A histidine at the end of a β-strand, just where the chain turns into a loop, was the landmark of the site on the iron-only hydrogenase system regulator from Bacillota. The binder was a nanobody. No experiment lies behind any verdict on binding here: structures and outcomes alike were computed.

Target sequence: MAETVIMGIKIGHREEDALKVQKLLTEHGCIIKTRLGLHAAPEVANACSSIGLVLLEFFEDKADEIKKLEDELGKIESVSVSKMSL

Starting nanobody, numbered sequentially rather than by an antibody scheme: EVQLVESGGRLVRTGGSLRLSCAASGFTSRIAAMGWFRQAPGKEREVVAAILLSTGATWHADFVKGRFTISRDNAKNTVYLQMNSLKPEDTAVYYCAAAVRSDGGYNGAEQYWGQGTQVTVSS

The two are predicted to dock like this:
């Protein structure tokens, strides 16, 4: 029985790591059904800020590519990844 | 418009427990995710926990895993943060946030904040 996979990606305060995450998500864009961010928004509009948390919902039957994405995200120093199946 | 109102922050002792609430009102059917952030003095806000409202899936930061639990009451568009085994380093203003799906669906394009509720953990 196919289950919906959800991934949470916490990104630290390193701008370089946020850019690496963005690049990986773009490269895997075809398997991502929903991409939502919860930003640690600064009070000053033009200040640099971390992205905070990205929540992904994947299309069904993409387990192999999801695992590849998870492994690639895990190589990024300030990034924490968790996922669940529903 | 979406409005978020936090409540429940107060002074508690180390090892204590506290439950924060965030009630959403306005165009709540468009809310896709809700979460809790915290900001300690002199630090940037950091994400604590989040919930995807379409599925109920939750995410918790490693530094709170096993101690804090995000949950929701679908009847009232309210999310909660149950905080157990509190430590002095948990002292912060806790903010509720909601991500609203807009037409075009871009990440973080419409995000709303509450005003914050102060949690203070004494030794």

That histidine, target H39, took a backbone hydrogen bond from Q111 in the nanobody's CDR3, while framework F37 and W113 covered the target's stretch from L38 to A40. From CDR2, W59 lay across target G8, K10 and L53 and hydrogen-bonded to target S82. Each variant was built on the current lead, initially this design, and compared with it. All substitutions were in the binder.

The first variant, G108N, replaced a CDR3 glycine that grazed target H39. It was expected to make no real difference and was not kept. The asparagine found no lasting partner, and binder W59 lost its contact with target G8.

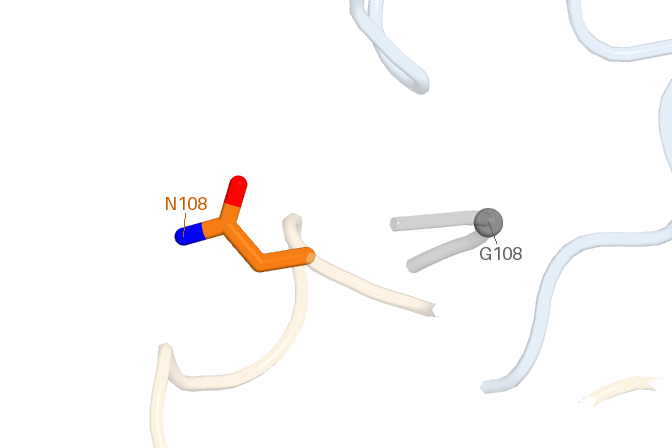
G108N, with the old binder laid onto the new pose, the old residue gray and the new orange; target residues, otherwise blue, are too distant to be drawn. Only one of the repeated predictions is pictured each time, with dashes for its possible hydrogen bonds; only those that persist from model to model count as bonds in the text.

T55M/A99G changed a CDR2 threonine resting on target L86 and a CDR3 alanine that brushed target G37 and L38. The pair was expected to hurt and was dropped. The complex could not be modelled reliably, so contacts offered no explanation.

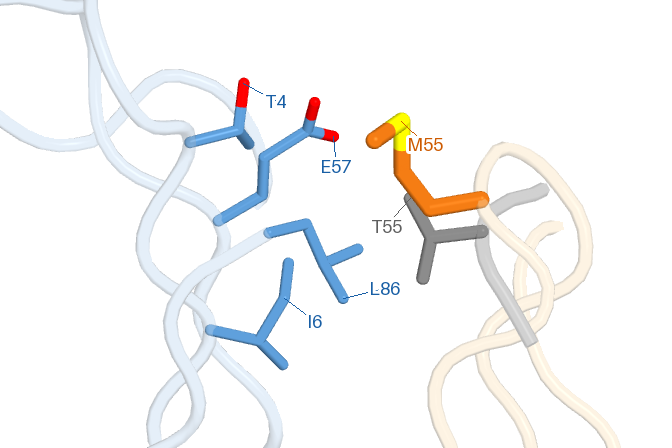
T55M beside target T4, I6, E57 and L86.

In N107G/G108L, both old residues had been at the fringe of target H39, and the asparagine also skimmed target R35. Predicted binding stayed about level, and the current lead stood. G107 still skimmed R35 and L108 settled against nothing, suggesting that this part of CDR3 contributed little.

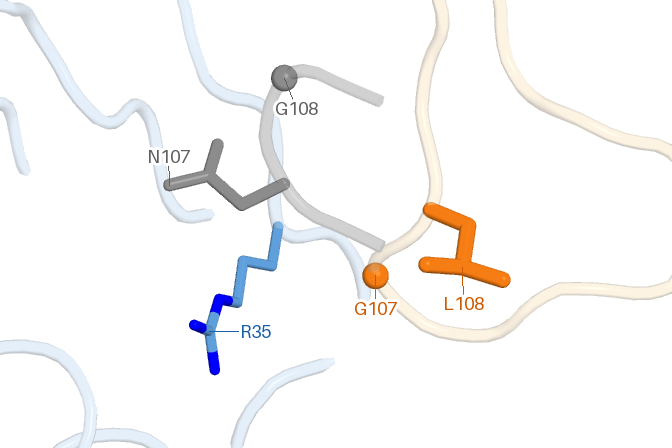
N107G/G108L near target R35, with the old binder superposed on the new pose.

T55L/A99L put leucines in place of the threonine on target L86 and the alanine near target G37 and L38. This was expected to help, and it became the current lead. Binder L55 reached target I6 and E57 as well as L86, while L99 settled on target L36. The larger side chains probably buried more of the strands' nonpolar surface, though their shares of the gain could not be separated.

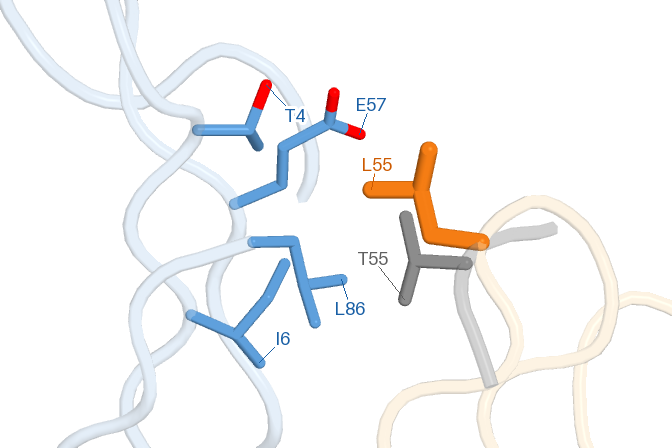
T55L with target T4, I6, E57 and L86.

W59I exchanged the tryptophan lying over target G8, K10 and L53 for a branched aliphatic residue. It was expected to hurt badly and was discarded. No trustworthy pose emerged. A glycine leaves a shallow hollow in a sheet, and a broad indole could presumably cover the one at target G8 as isoleucine could not.

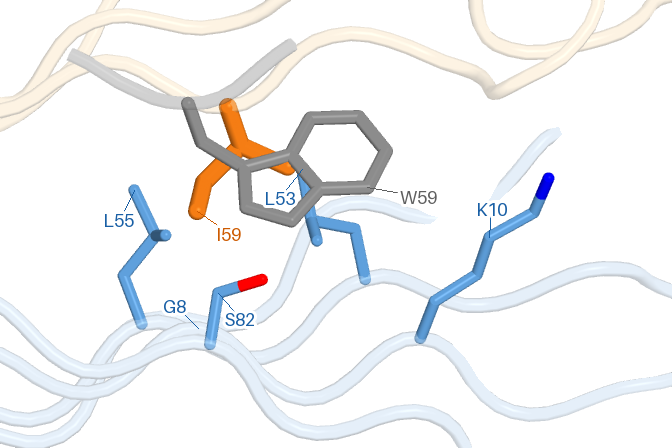
W59I against target G8, K10, L53, L55 and S82.

W59M/Q111T altered the same tryptophan along with the glutamine that lay against target L38 and H39 and bonded to the latter's backbone. A large loss was predicted, and neither substitution was kept. The binder could not be placed with confidence. Methionine lacks the ring and threonine may be too short for the hydrogen bond, so either could have been responsible.

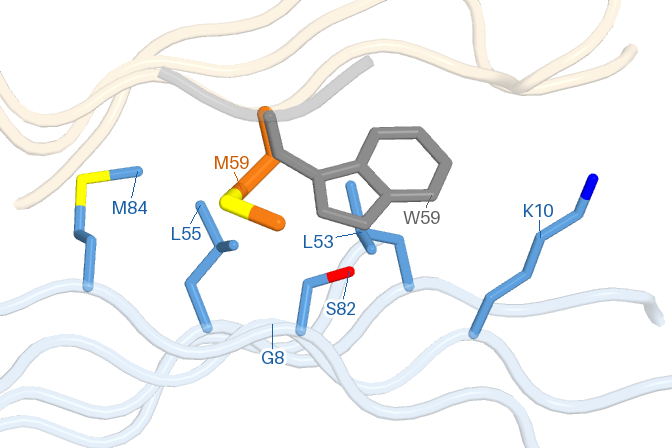
W59M among target G8, K10, L53, L55, S82 and M84.

Next came L52I/G108D. In the current lead, L52 of CDR2 only brushed target I6 and L36, and G108 had no stable partner. The variant was expected to help, and both substitutions were carried forward. I52 fitted against target I6, L36 and L55. Nearby, binder A57 gained target L86 and W59 gained target L55, although the binder's own L55 let go of target I6. Since D108 remained unengaged, a better fit of the β-branched isoleucine seemed plausible, but it was never tested alone.

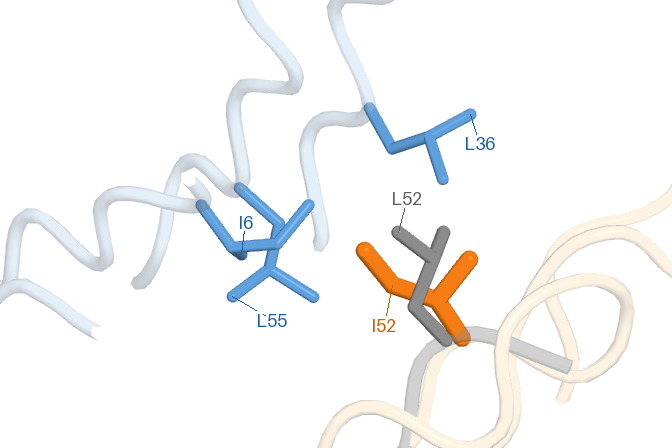
L52I facing target I6, L36 and L55.

L53I made the same exchange at the next binder residue, which had no consistent contact with the target. It was expected neither to help nor to hurt, and the leucine stayed. The isoleucine was equally unengaged, which probably explained the indifference.

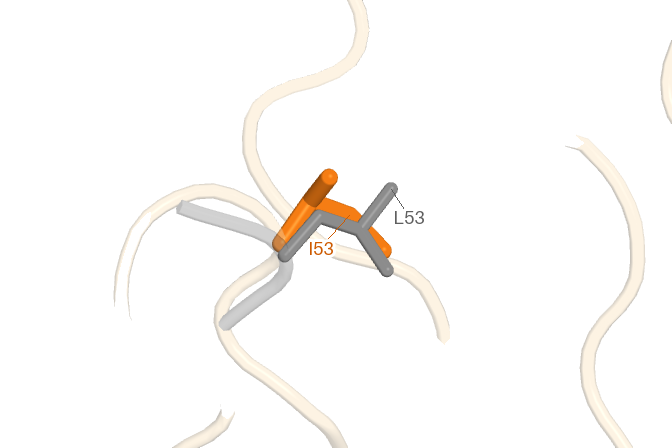
L53I in the binder, with no target residue near enough to show.

A32G/Y106G removed a CDR1 methyl group that sat on target L36 and a CDR3 ring that grazed target T34. Together they were expected to hurt, so they were set aside. G32 hardly reached L36, G106 held nothing, and binder A57 came away from target L86. Thinner cover over L36 may have mattered, as may the missing tyrosine.

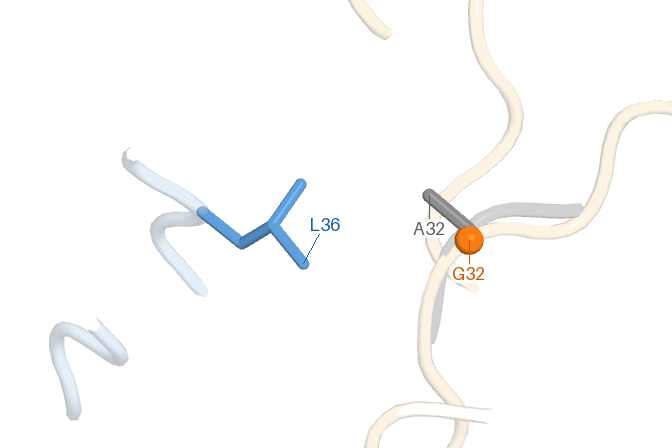
A32G next to target L36.

I52V/Y106S shortened the isoleucine lodged among target I6, L36 and L55 and replaced the tyrosine near target T34. The prediction was that this would hurt severely, and the current lead was retained. V52 kept only target L55, and S106 made no stable contact. One carbon fewer apparently left position 52 unable to span the patch, though the serine could have shared the blame.

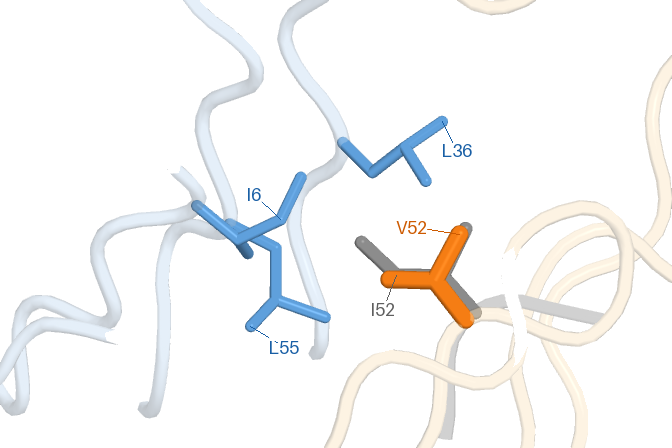
I52V with target I6, L36 and L55.

L55F/Y106D changed binder L55, by then resting on target E57, and again the tyrosine at the edge of target T34. Expected to hurt greatly, the variant went no further. F55 contacted target I6, E57 and L86, but binder A57 lost L86 and D106 found no partner. The ring may have crowded its neighbour, or the tyrosine may have been supporting CDR3.

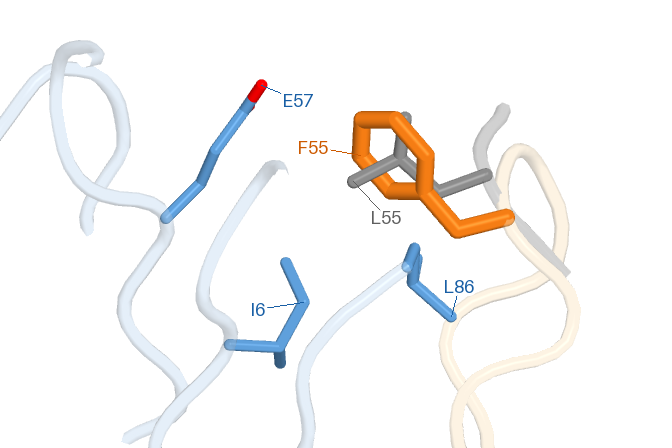
Binder substitution L55F beside target I6, E57 and L86.

A57K/L99V replaced the alanine lying against target I6 and L86 and the leucine on target L36. The predicted cost was heavy, and the pair was rejected. There was no dependable pose to inspect. A long, charged lysine would plausibly fit poorly in that snug nonpolar spot, and valine might fall short of L36.

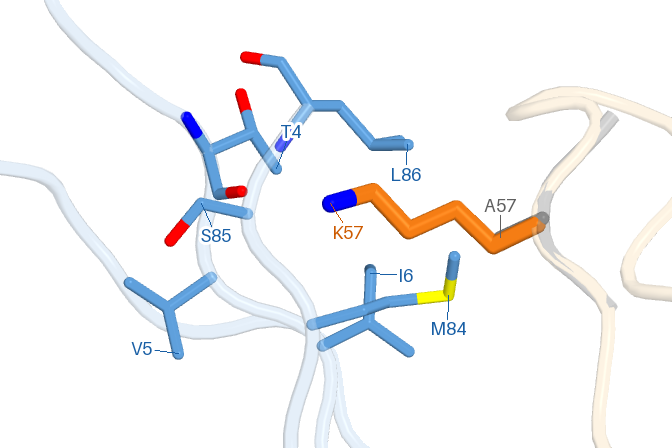
A57K, with the variant laid onto the earlier design's pose, near target residues including I6, M84 and L86.

R101P put proline in place of a CDR3 arginine that lightly touched target T34 and L36. On its own it was expected to hurt a great deal, so the arginine remained. P101 made no lasting contact, but losing such faint touches hardly explained the result. Proline restricts the backbone and removes its amide hydrogen, and so may have distorted the loop.

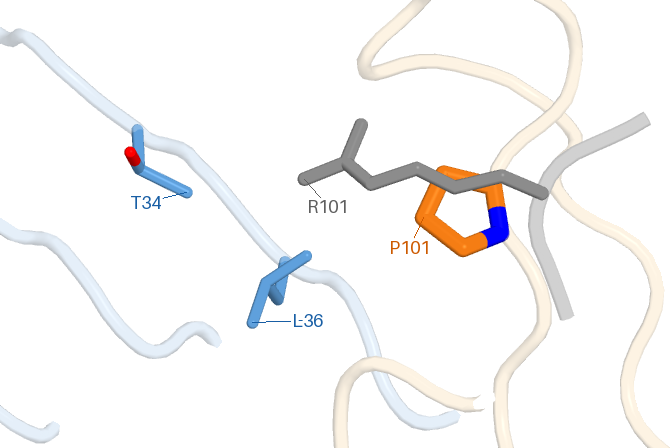
R101P near target T34 and L36.

L99E swapped the leucine covering target L36 for an acid. This was expected to hurt markedly and was not adopted. Yet E99 lay against target L36 and G37 and hydrogen-bonded to the G37 backbone, while binder R101 and Y106 gained contact with target L36 and R35, respectively. Stripping water from a carboxylate beside nonpolar residues probably cost more than those contacts returned.

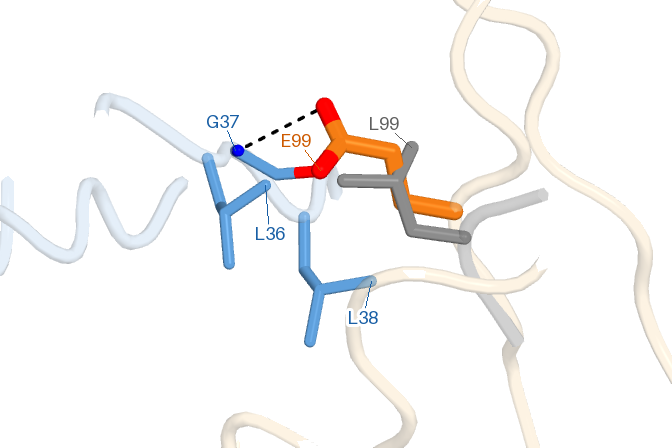
L99E alongside target L36, G37 and L38.

L55F/T58R changed the binder leucine on target E57 and a CDR2 threonine that just reached target M84. Predicted binding fell sharply, leaving the current lead in place. F55 met target E57 and L86, and R58 still only grazed M84, so the contacts gave no clear cause. Both variants carrying F55 fared poorly, casting suspicion on the ring without isolating it.

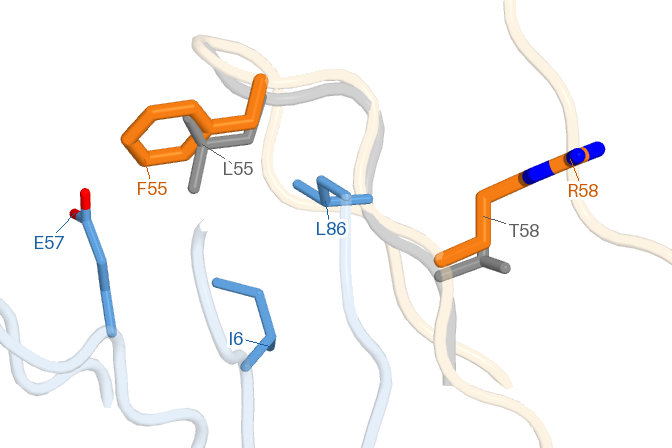
L55F/T58R in the binder, with target I6, E57 and L86.

S54R lengthened a CDR2 serine that had no steady hold on the target. The substitution was expected to help and entered the current lead. R54 formed a salt bridge with target E57, while also coming close to the positive charge of target K33. The attraction apparently outweighed the repulsion.

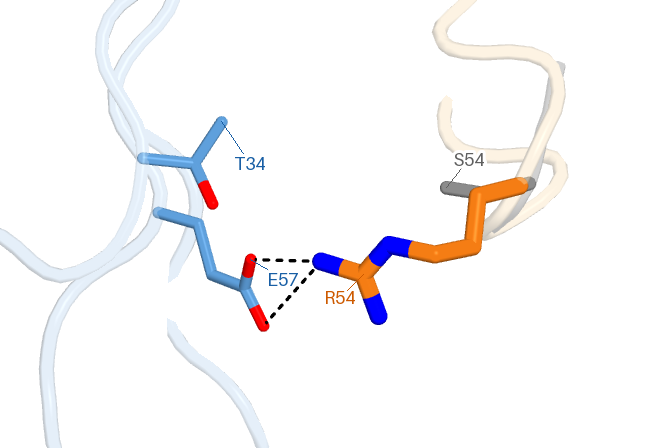
S54R with target T34 and E57.

W59G/Q111N removed the indole that spanned target G8, K10, L53 and L55 and bonded to S82, and shortened the glutamine at target L38 and H39. The combination was expected to hurt badly and was abandoned. No reliable pose was found. As in the other variants at position 59, losing the ring was a likely cause, though the asparagine may also have missed the H39 backbone.

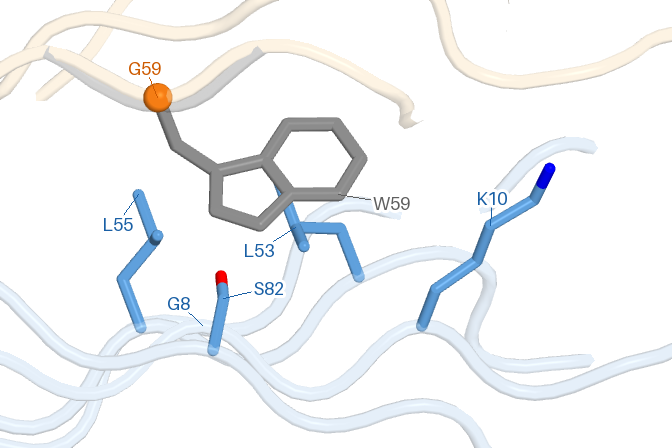
W59G over target G8, K10, L53, L55 and S82, with the variant superposed on the earlier design's pose.

The best design overall carried L52I/S54R/T55L/A99L/G108D. It was predicted to bind far better than the starting nanobody, with moderate confidence in the modelled interface.

Its sequence: EVQLVESGGRLVRTGGSLRLSCAASGFTSRIAAMGWFRQAPGKEREVVAAIILRLGATWHADFVKGRFTISRDNAKNTVYLQMNSLKPEDTAVYYCAALVRSDGGYNDAEQYWGQGTQVTVSS

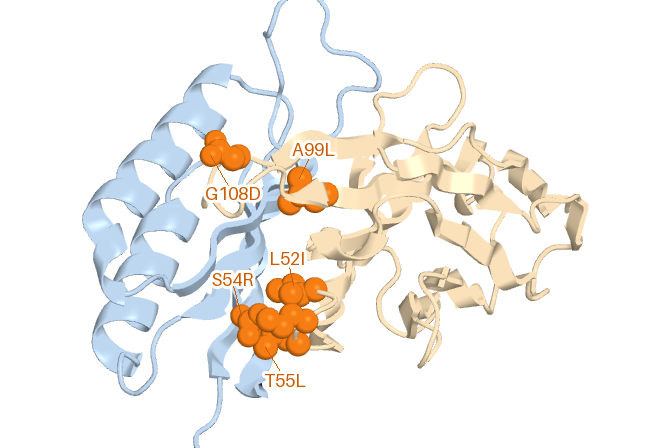
The whole final complex, with the target pale blue, the binder pale orange and the side chains that differ from the start as orange spheres.

The predictions favored a binder that covered the target's strands with closely fitted nonpolar side chains. In CDR2, that meant tryptophan at 59 over target G8, isoleucine at 52 among target I6, L36 and L55, and leucine at 55 with a small alanine at 57 against target L86. Binder A32 and L99 covered target L36, and arginine at 54 paired with target E57. Around target H39, the best design kept Q111 with its backbone hydrogen bond, and the framework aromatics F37 and W113, which were never varied.

Single substitutions argued most clearly against giving up W59, placing an acid at 99 or putting proline at 101. Paired ones suggested, less firmly, avoiding smaller residues at 32, 52, 99 and 111, phenylalanine at 55, lysine at 57 and the loss of Y106. Binder positions 53, 107 and 108 appeared tolerant, with no sign that they improved predicted binding by themselves.